User: What chemical problem does this site on YtxJ, a bacillithiol system redox-active protein from unclassified Ignavibacteria, pose for a 64-residue minibinder?

Target: MKELQKLKTLDEYNTFLNNQANHSDILLLKISSRCTISFVVQKIFELWFKGVDQETKLRCGIVDVVSAREISNQIAKDFSLKHESPQAIWLTKEKTVKWSESHHRITAEALQSCLTSR

Starting binder: SSEKAEVRFFIRQLIKEYKKLRRRDPKAARAIRDEIKEALEEVKREYGLPEDVDEAIRALYPDD

Model: The binder must cover a greasy helical face while accommodating the charges around it. The target's I37, V40, V41, I44 and L47 form that face, bordered by T36, F39, K43, E46, K50, H104 and E109. The binder lays two helices across it. Every structure and binding effect here is computed, not measured.

User: Is F10Y+E17P an upgrade over the starting design?

Model: No, it's a large predicted downgrade. Both positions are in the binder's first helix. Y10 keeps the phenylalanine's contacts and hydrogen-bonds to the backbone of target H103 and H104, but P17 gives up target L47 and A108. Proline also lacks a backbone NH, so it may disrupt the helix.

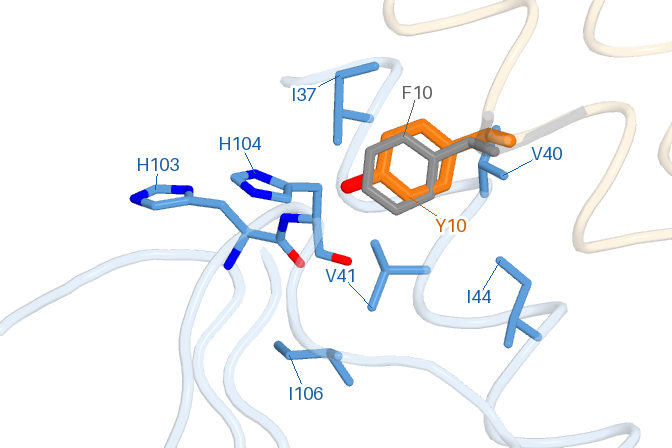
F10Y near target I37, V41, H103 and H104, with the old side chain gray, the new one orange and target residues blue. Here and below, any dashes link polar atoms that lie close in one sampled model; a bond that most other predictions lack is treated as absent in the text.

User: Does the I32V+V43L variant lose affinity for the target?

Model: No, predicted affinity is about preserved. In the second helix, the shorter V32 only grazes target L47, while the longer L43 reaches target V40 as well as T36. The two may offset each other, and neither is kept.

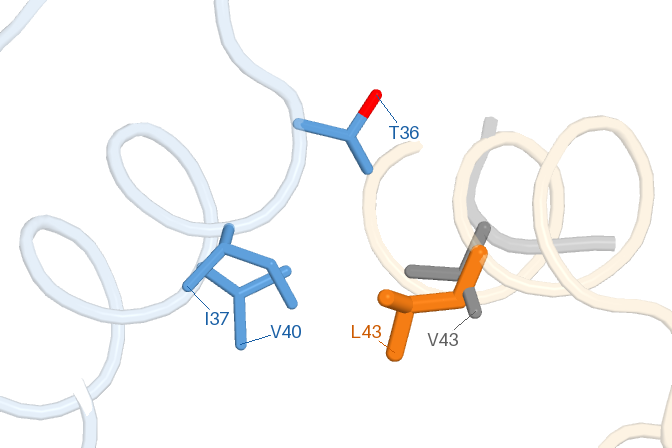
V43L beside target T36, I37 and V40.

User: If K16R+E17D+E42D+E46Q were built, would it bind better than the starting design?

Model: Probably not; it's predicted to fall far short, with no reliable bound arrangement. Originally, binder K16 pairs with target E109, E17 lies against target L47 and A108, and E42 and E46 meet target T36. Aspartate's shorter reach and poorer fit in helices may matter, but the cause is unresolved.

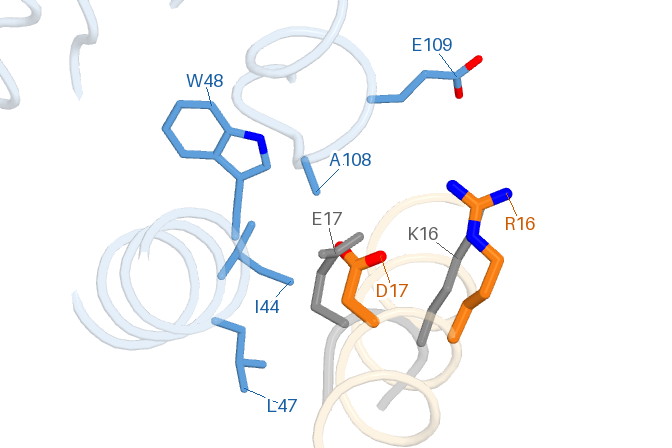
E17D and K16R near target L47, A108 and E109.

User: Is L14F+E46R an upgrade?

Model: No, it's a steep computed downgrade, again without a dependable placement. Binder L14 sits among target V40, K43 and I44, where a rigid ring may not fit. E46R also reverses the charge of a side chain that hydrogen-bonds to target T36. Either could be responsible.

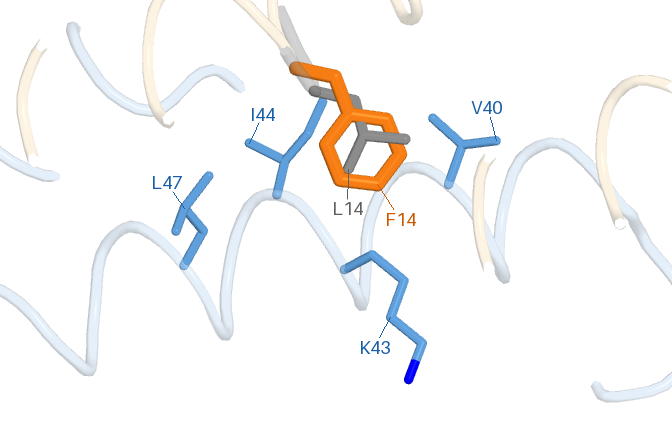
L14F among target V40, K43, I44 and L47.

User: Does V7M+I36V lose affinity?

Model: No, it's predicted to gain affinity, and becomes the best design so far. M7, early in the first helix, keeps the contact with target I37. V36, in the second, stays on target L47 but leaves K43. Binder F10 now also reaches target V40. Flexible methionine and a smaller valine may let the helices settle better, though their contributions can't be separated.

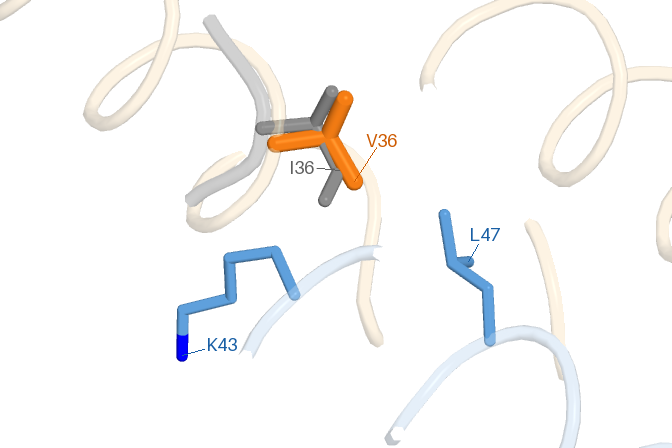
I36V beside target K43 and L47.

User: Would E6K+E35T, if built, beat the best design so far?

Model: Probably not; its predicted binding is much weaker. Binder E6 hydrogen-bonds to target H104, which K6 hardly reaches. T35 touches target K43 and removes a negative charge near target E46, but any relief is apparently outweighed. Threonine is also a poorer helix former than glutamate.

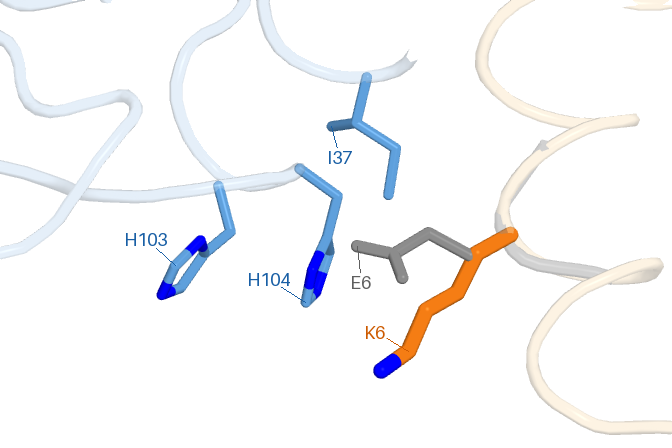
E6K near target I37, H103 and H104.

User: Is F10Y+L21I an upgrade?

Model: No, it's a predicted downgrade. Y10 again bonds to the backbone of target H103 and H104, and trades V40 for I44. I21, late in the first helix, adds target L47 to its K50 contact, while binder Y18 loses L47. Both tyrosine variants do worse, so burying a hydroxyl may cost more than its bonds repay, although neither tests it alone.

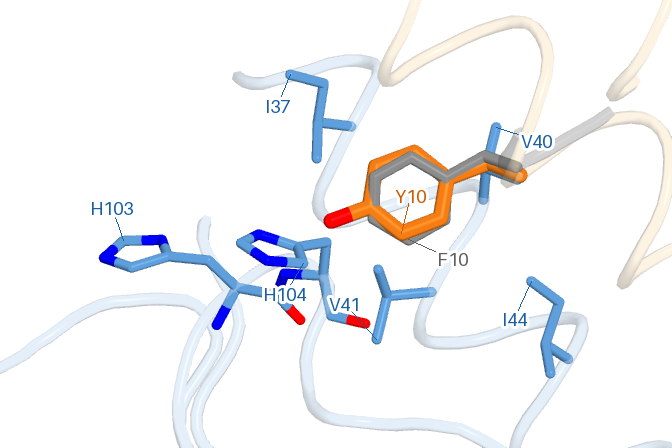
F10Y among target I37, V41, I44, H103 and H104.

User: Does L21W+Y47H lose affinity?

Model: No, computed affinity stays about level, and the pair isn't kept. W21 retains target K50, adds G51 and hydrogen-bonds to the backbone of target L47. H47, at the end of the second helix, touches target T36 as tyrosine does. Binder Y18 and V36 both lose target L47, perhaps cancelling the gains.

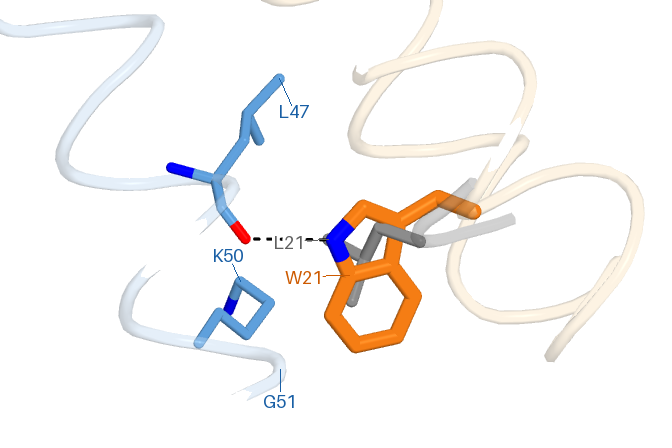
L21W beside target L47, K50 and G51.

User: Would M7I+E17Y+A39K+E46S beat the best design so far?

Model: Probably not; it's expected to fall short. I7 still meets target I37, Y17 adds target W48 and a hydrogen bond to E109, and K39 reaches target T36 as well as F39. However, S46 lets go of target T36, and binder Y18 and V36 lose target L47. The new contacts may come at the expense of the existing fit.

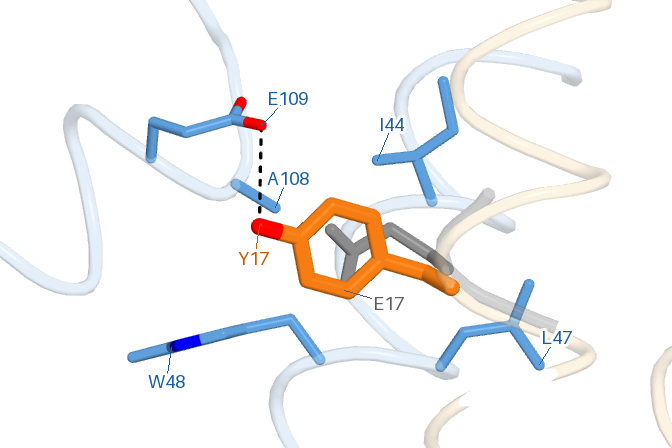
E17Y near target L47, W48, A108 and E109.

User: Is A28M+E46Y an upgrade?

Model: No, the predictions make it a major downgrade. M28, near the start of the second helix, rests on target K50, which alanine only brushes, but binder I32 loses target L47. At the helix's other end, Y46 scarcely meets target T36, a residue glutamate lies against. Both changes could loosen this helix's hold.

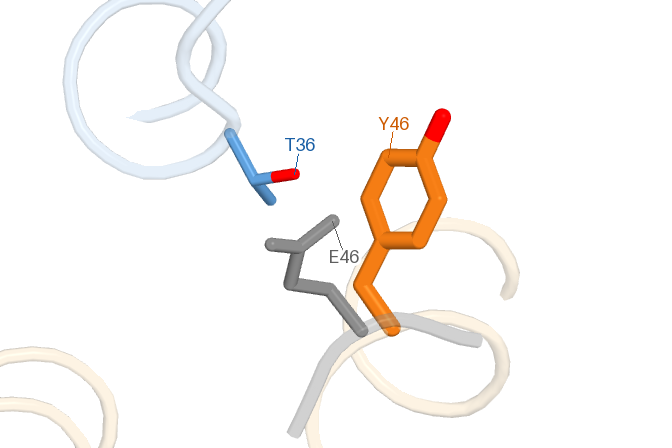
E46Y beside target T36.

User: Does A28L+E38M lose affinity?

Model: Yes, much of the predicted affinity is lost. L28 also settles on target K50, and binder I32 again loses target L47. M38 gives up glutamate's faint touch on target F39. The repeated pattern suggests that bulk at binder position 28 displaces a more useful contact, though each variant has a second substitution.

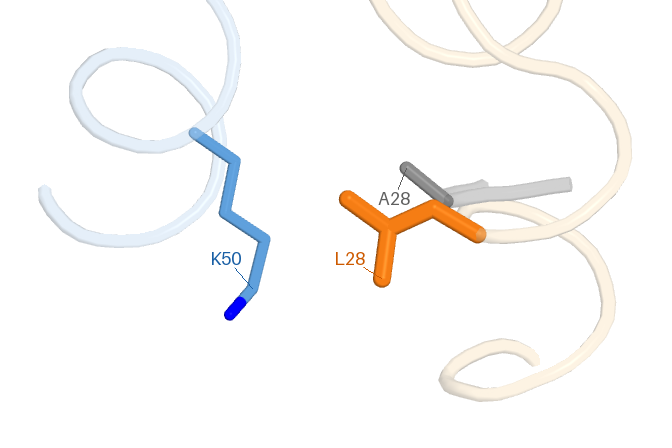
A28L beside target K50.

User: If built, would I32W+E35D bind better than the best design so far?

Model: Probably not; it's modelled as weaker. W32 keeps target L47 and K50 and adds target E46. D35 forms a salt bridge with target K43 but remains near the like-charged target E46. These mostly attractive contacts don't explain the decline.

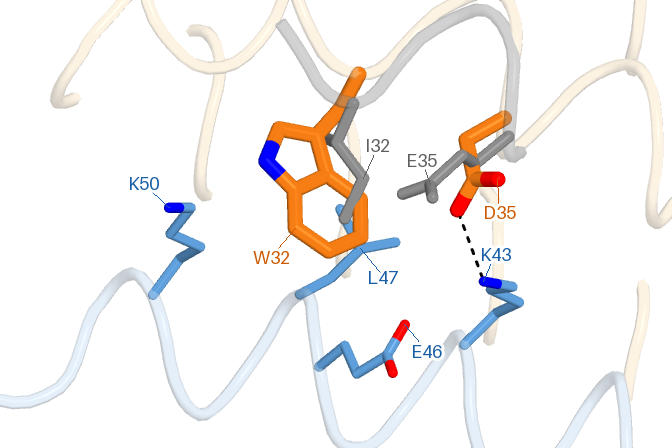
I32W and E35D near target K43, E46, L47 and K50.

User: Is R24K+I32V+E35L+E46D an upgrade?

Model: No, it's a large downgrade in predicted binding. K24, at the end of the first helix, keeps arginine's hydrogen bond to the backbone of target G51 and adds a salt bridge to D53. D46 hydrogen-bonds to target T36. But V32 loses target L47, and L35 has no lasting partner, so the harm may lie in the second helix.

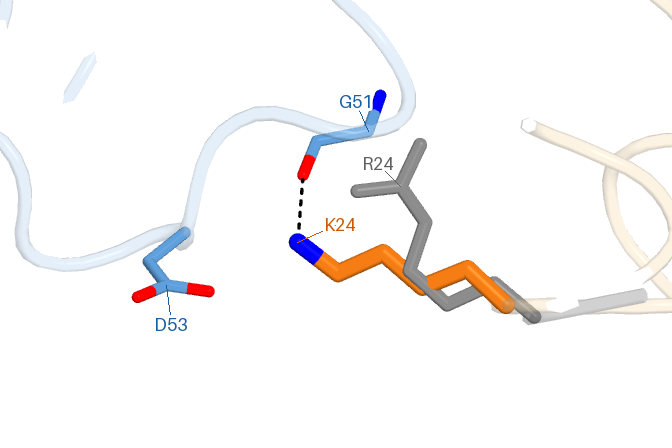
R24K beside target G51 and D53.

User: Does Y18L+E46P lose affinity?

Model: Yes, computed affinity drops sharply. L18, in the first helix, preserves the contact with target L47, but P46 nearly loses target T36. Binder I32 and V36 also come away from target K50 and L47, respectively, which would fit proline distorting the second helix.

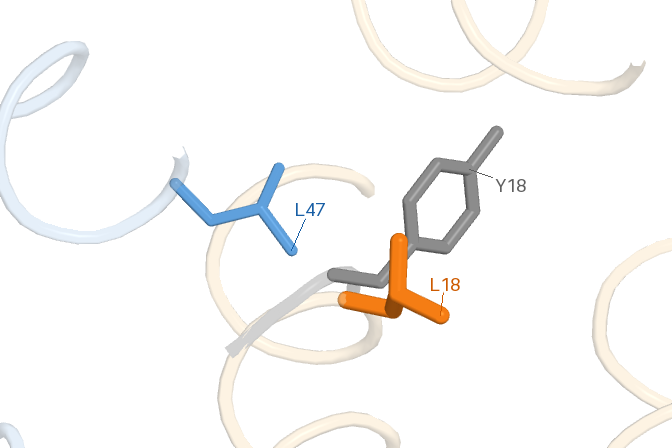
Y18L beside target L47.

User: Would E6S+L14I beat the best design so far?

Model: Probably not; it's predicted to bind less well. The short S6 loses the hydrogen bond to target H104. I14 keeps target I44 but exchanges K43 for V40, and binder R24 no longer lies against target G51. The lost bond or isoleucine's different branching could account for it.

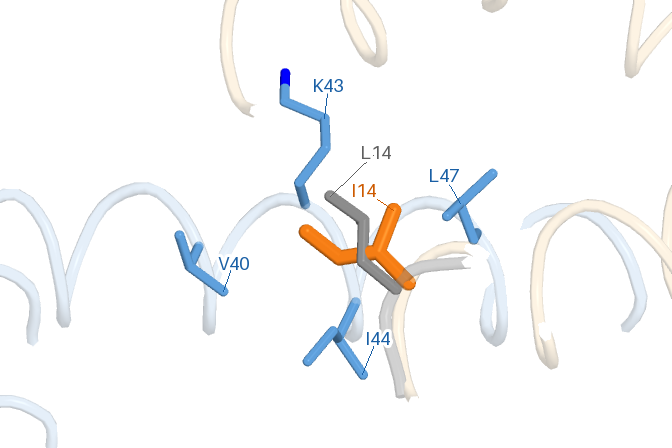
L14I among target V40, K43, I44 and L47.

User: Is E17A+R24K an upgrade?

Model: Yes, it's a predicted upgrade and the new best design so far. A17 keeps target L47, gives up A108 and removes a negative charge near target E109. K24 again holds target G51 and pairs with D53. Alanine suits a helix and plausibly relieves repulsion, while lysine adds attraction. Since R24K also appears in a much poorer variant, that salt bridge alone doesn't ensure a gain.

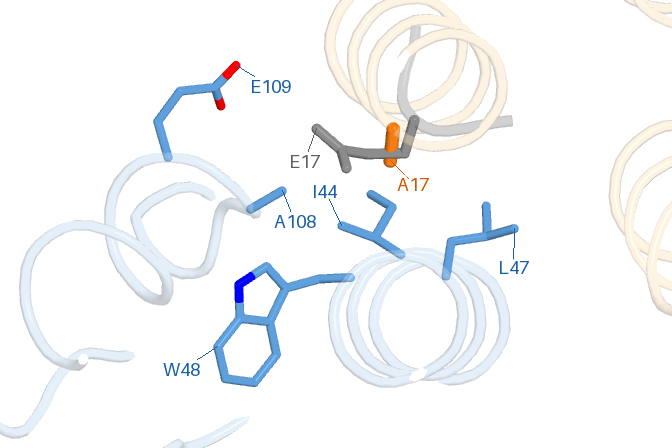
E17A near target L47, A108 and E109.

User: Does M7Y+F9Y+Y18W+V36N lose affinity?

Model: Yes, the predicted loss is severe, and no credible complex emerges. Beforehand, binder M7 covers target I37, F9 meets target H104, and Y18 and V36 share target L47. Three bulkier side chains could crowd the interface, and asparagine would bring a polar amide to a greasy spot, but no single culprit can be identified.

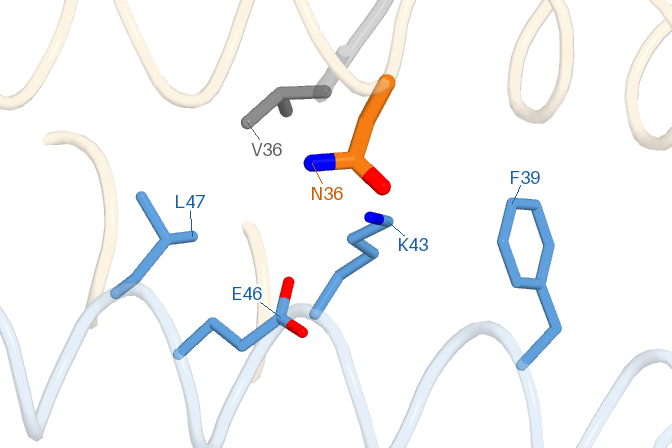
V36N near target K43 and L47, with the variant laid onto the earlier design's pose.

User: Would F10L+E38Q+E42R+Y47M, if built, beat the best design so far?

Model: Most likely, yes; it's predicted to bind better, and all four are kept. L10 holds target I37, V41 and H104 but drops H103. Q38, like glutamate, has no stable contact, R42 stays on target F39, and M47 stays on target T36. Meanwhile, binder E6 regains its hydrogen bond to target H104, and M7 reaches target T36. The smaller leucine may let its neighbours seat better, although the reduced negative charge could also contribute.

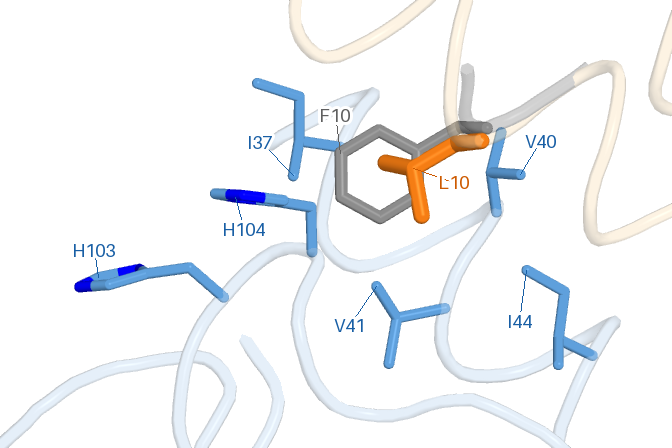
F10L among target I37, V41, H103 and H104.

User: Is E6I+K16R an upgrade?

Model: No, it's a sideways move in the predictions, and isn't kept. I6 lies against target I37 and H104 without glutamate's hydrogen bond, and R16 loses lysine's salt bridge to target E109. Neither polar contact seems indispensable here, perhaps because hydrophobic packing compensates.

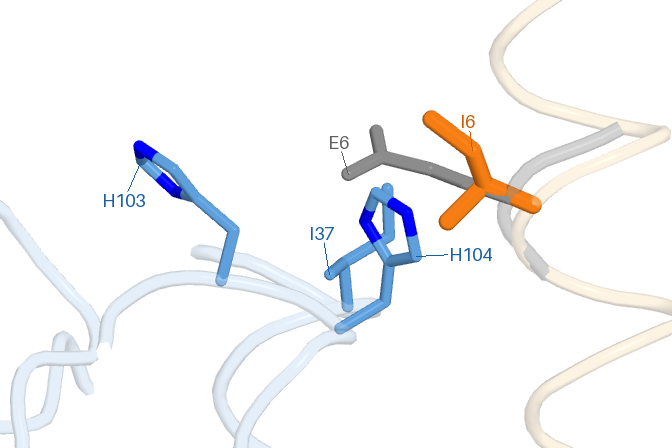
E6I near target I37, H103 and H104.

User: Which design is best overall?

Model: The one carrying V7M+F10L+E17A+R24K+I36V+E38Q+E42R+Y47M. Its modelled interface is confident, and its predicted binding is far better than the starting design's.

Final binder: SSEKAEMRFLIRQLIKAYKKLRRKDPKAARAIRDEVKQALERVKREMGLPEDVDEAIRALYPDD

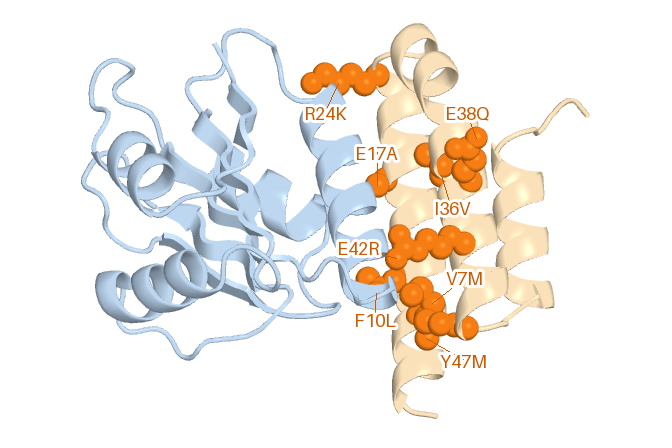
The whole final complex, with the target pale blue, the binder pale orange and side chains that differ from the start as orange spheres.

User: What does this target want from a binder?

Model: The predictions favor moderately sized hydrophobic side chains over the greasy helix, though every substitution is judged alongside others. Binder M7 and L10 cover the area around target I37, L14 meets target I44, and A17, Y18, I32 and V36 surround target L47.

At the edges, they favor lysine at binder position 24 for target G51 and D53, and a small, neutral residue at 17 near target E109. Binder position 6 seems to need enough reach to lie against target H104, with glutamate or isoleucine. Glutamate at binder 46, against target T36, is worth retaining, since every variant replacing it does worse.

They argue against proline in either helix, tyrosine at binder 10, reshaping L14, enlarging A28, and adding contacts at the cost of existing packing on target L47.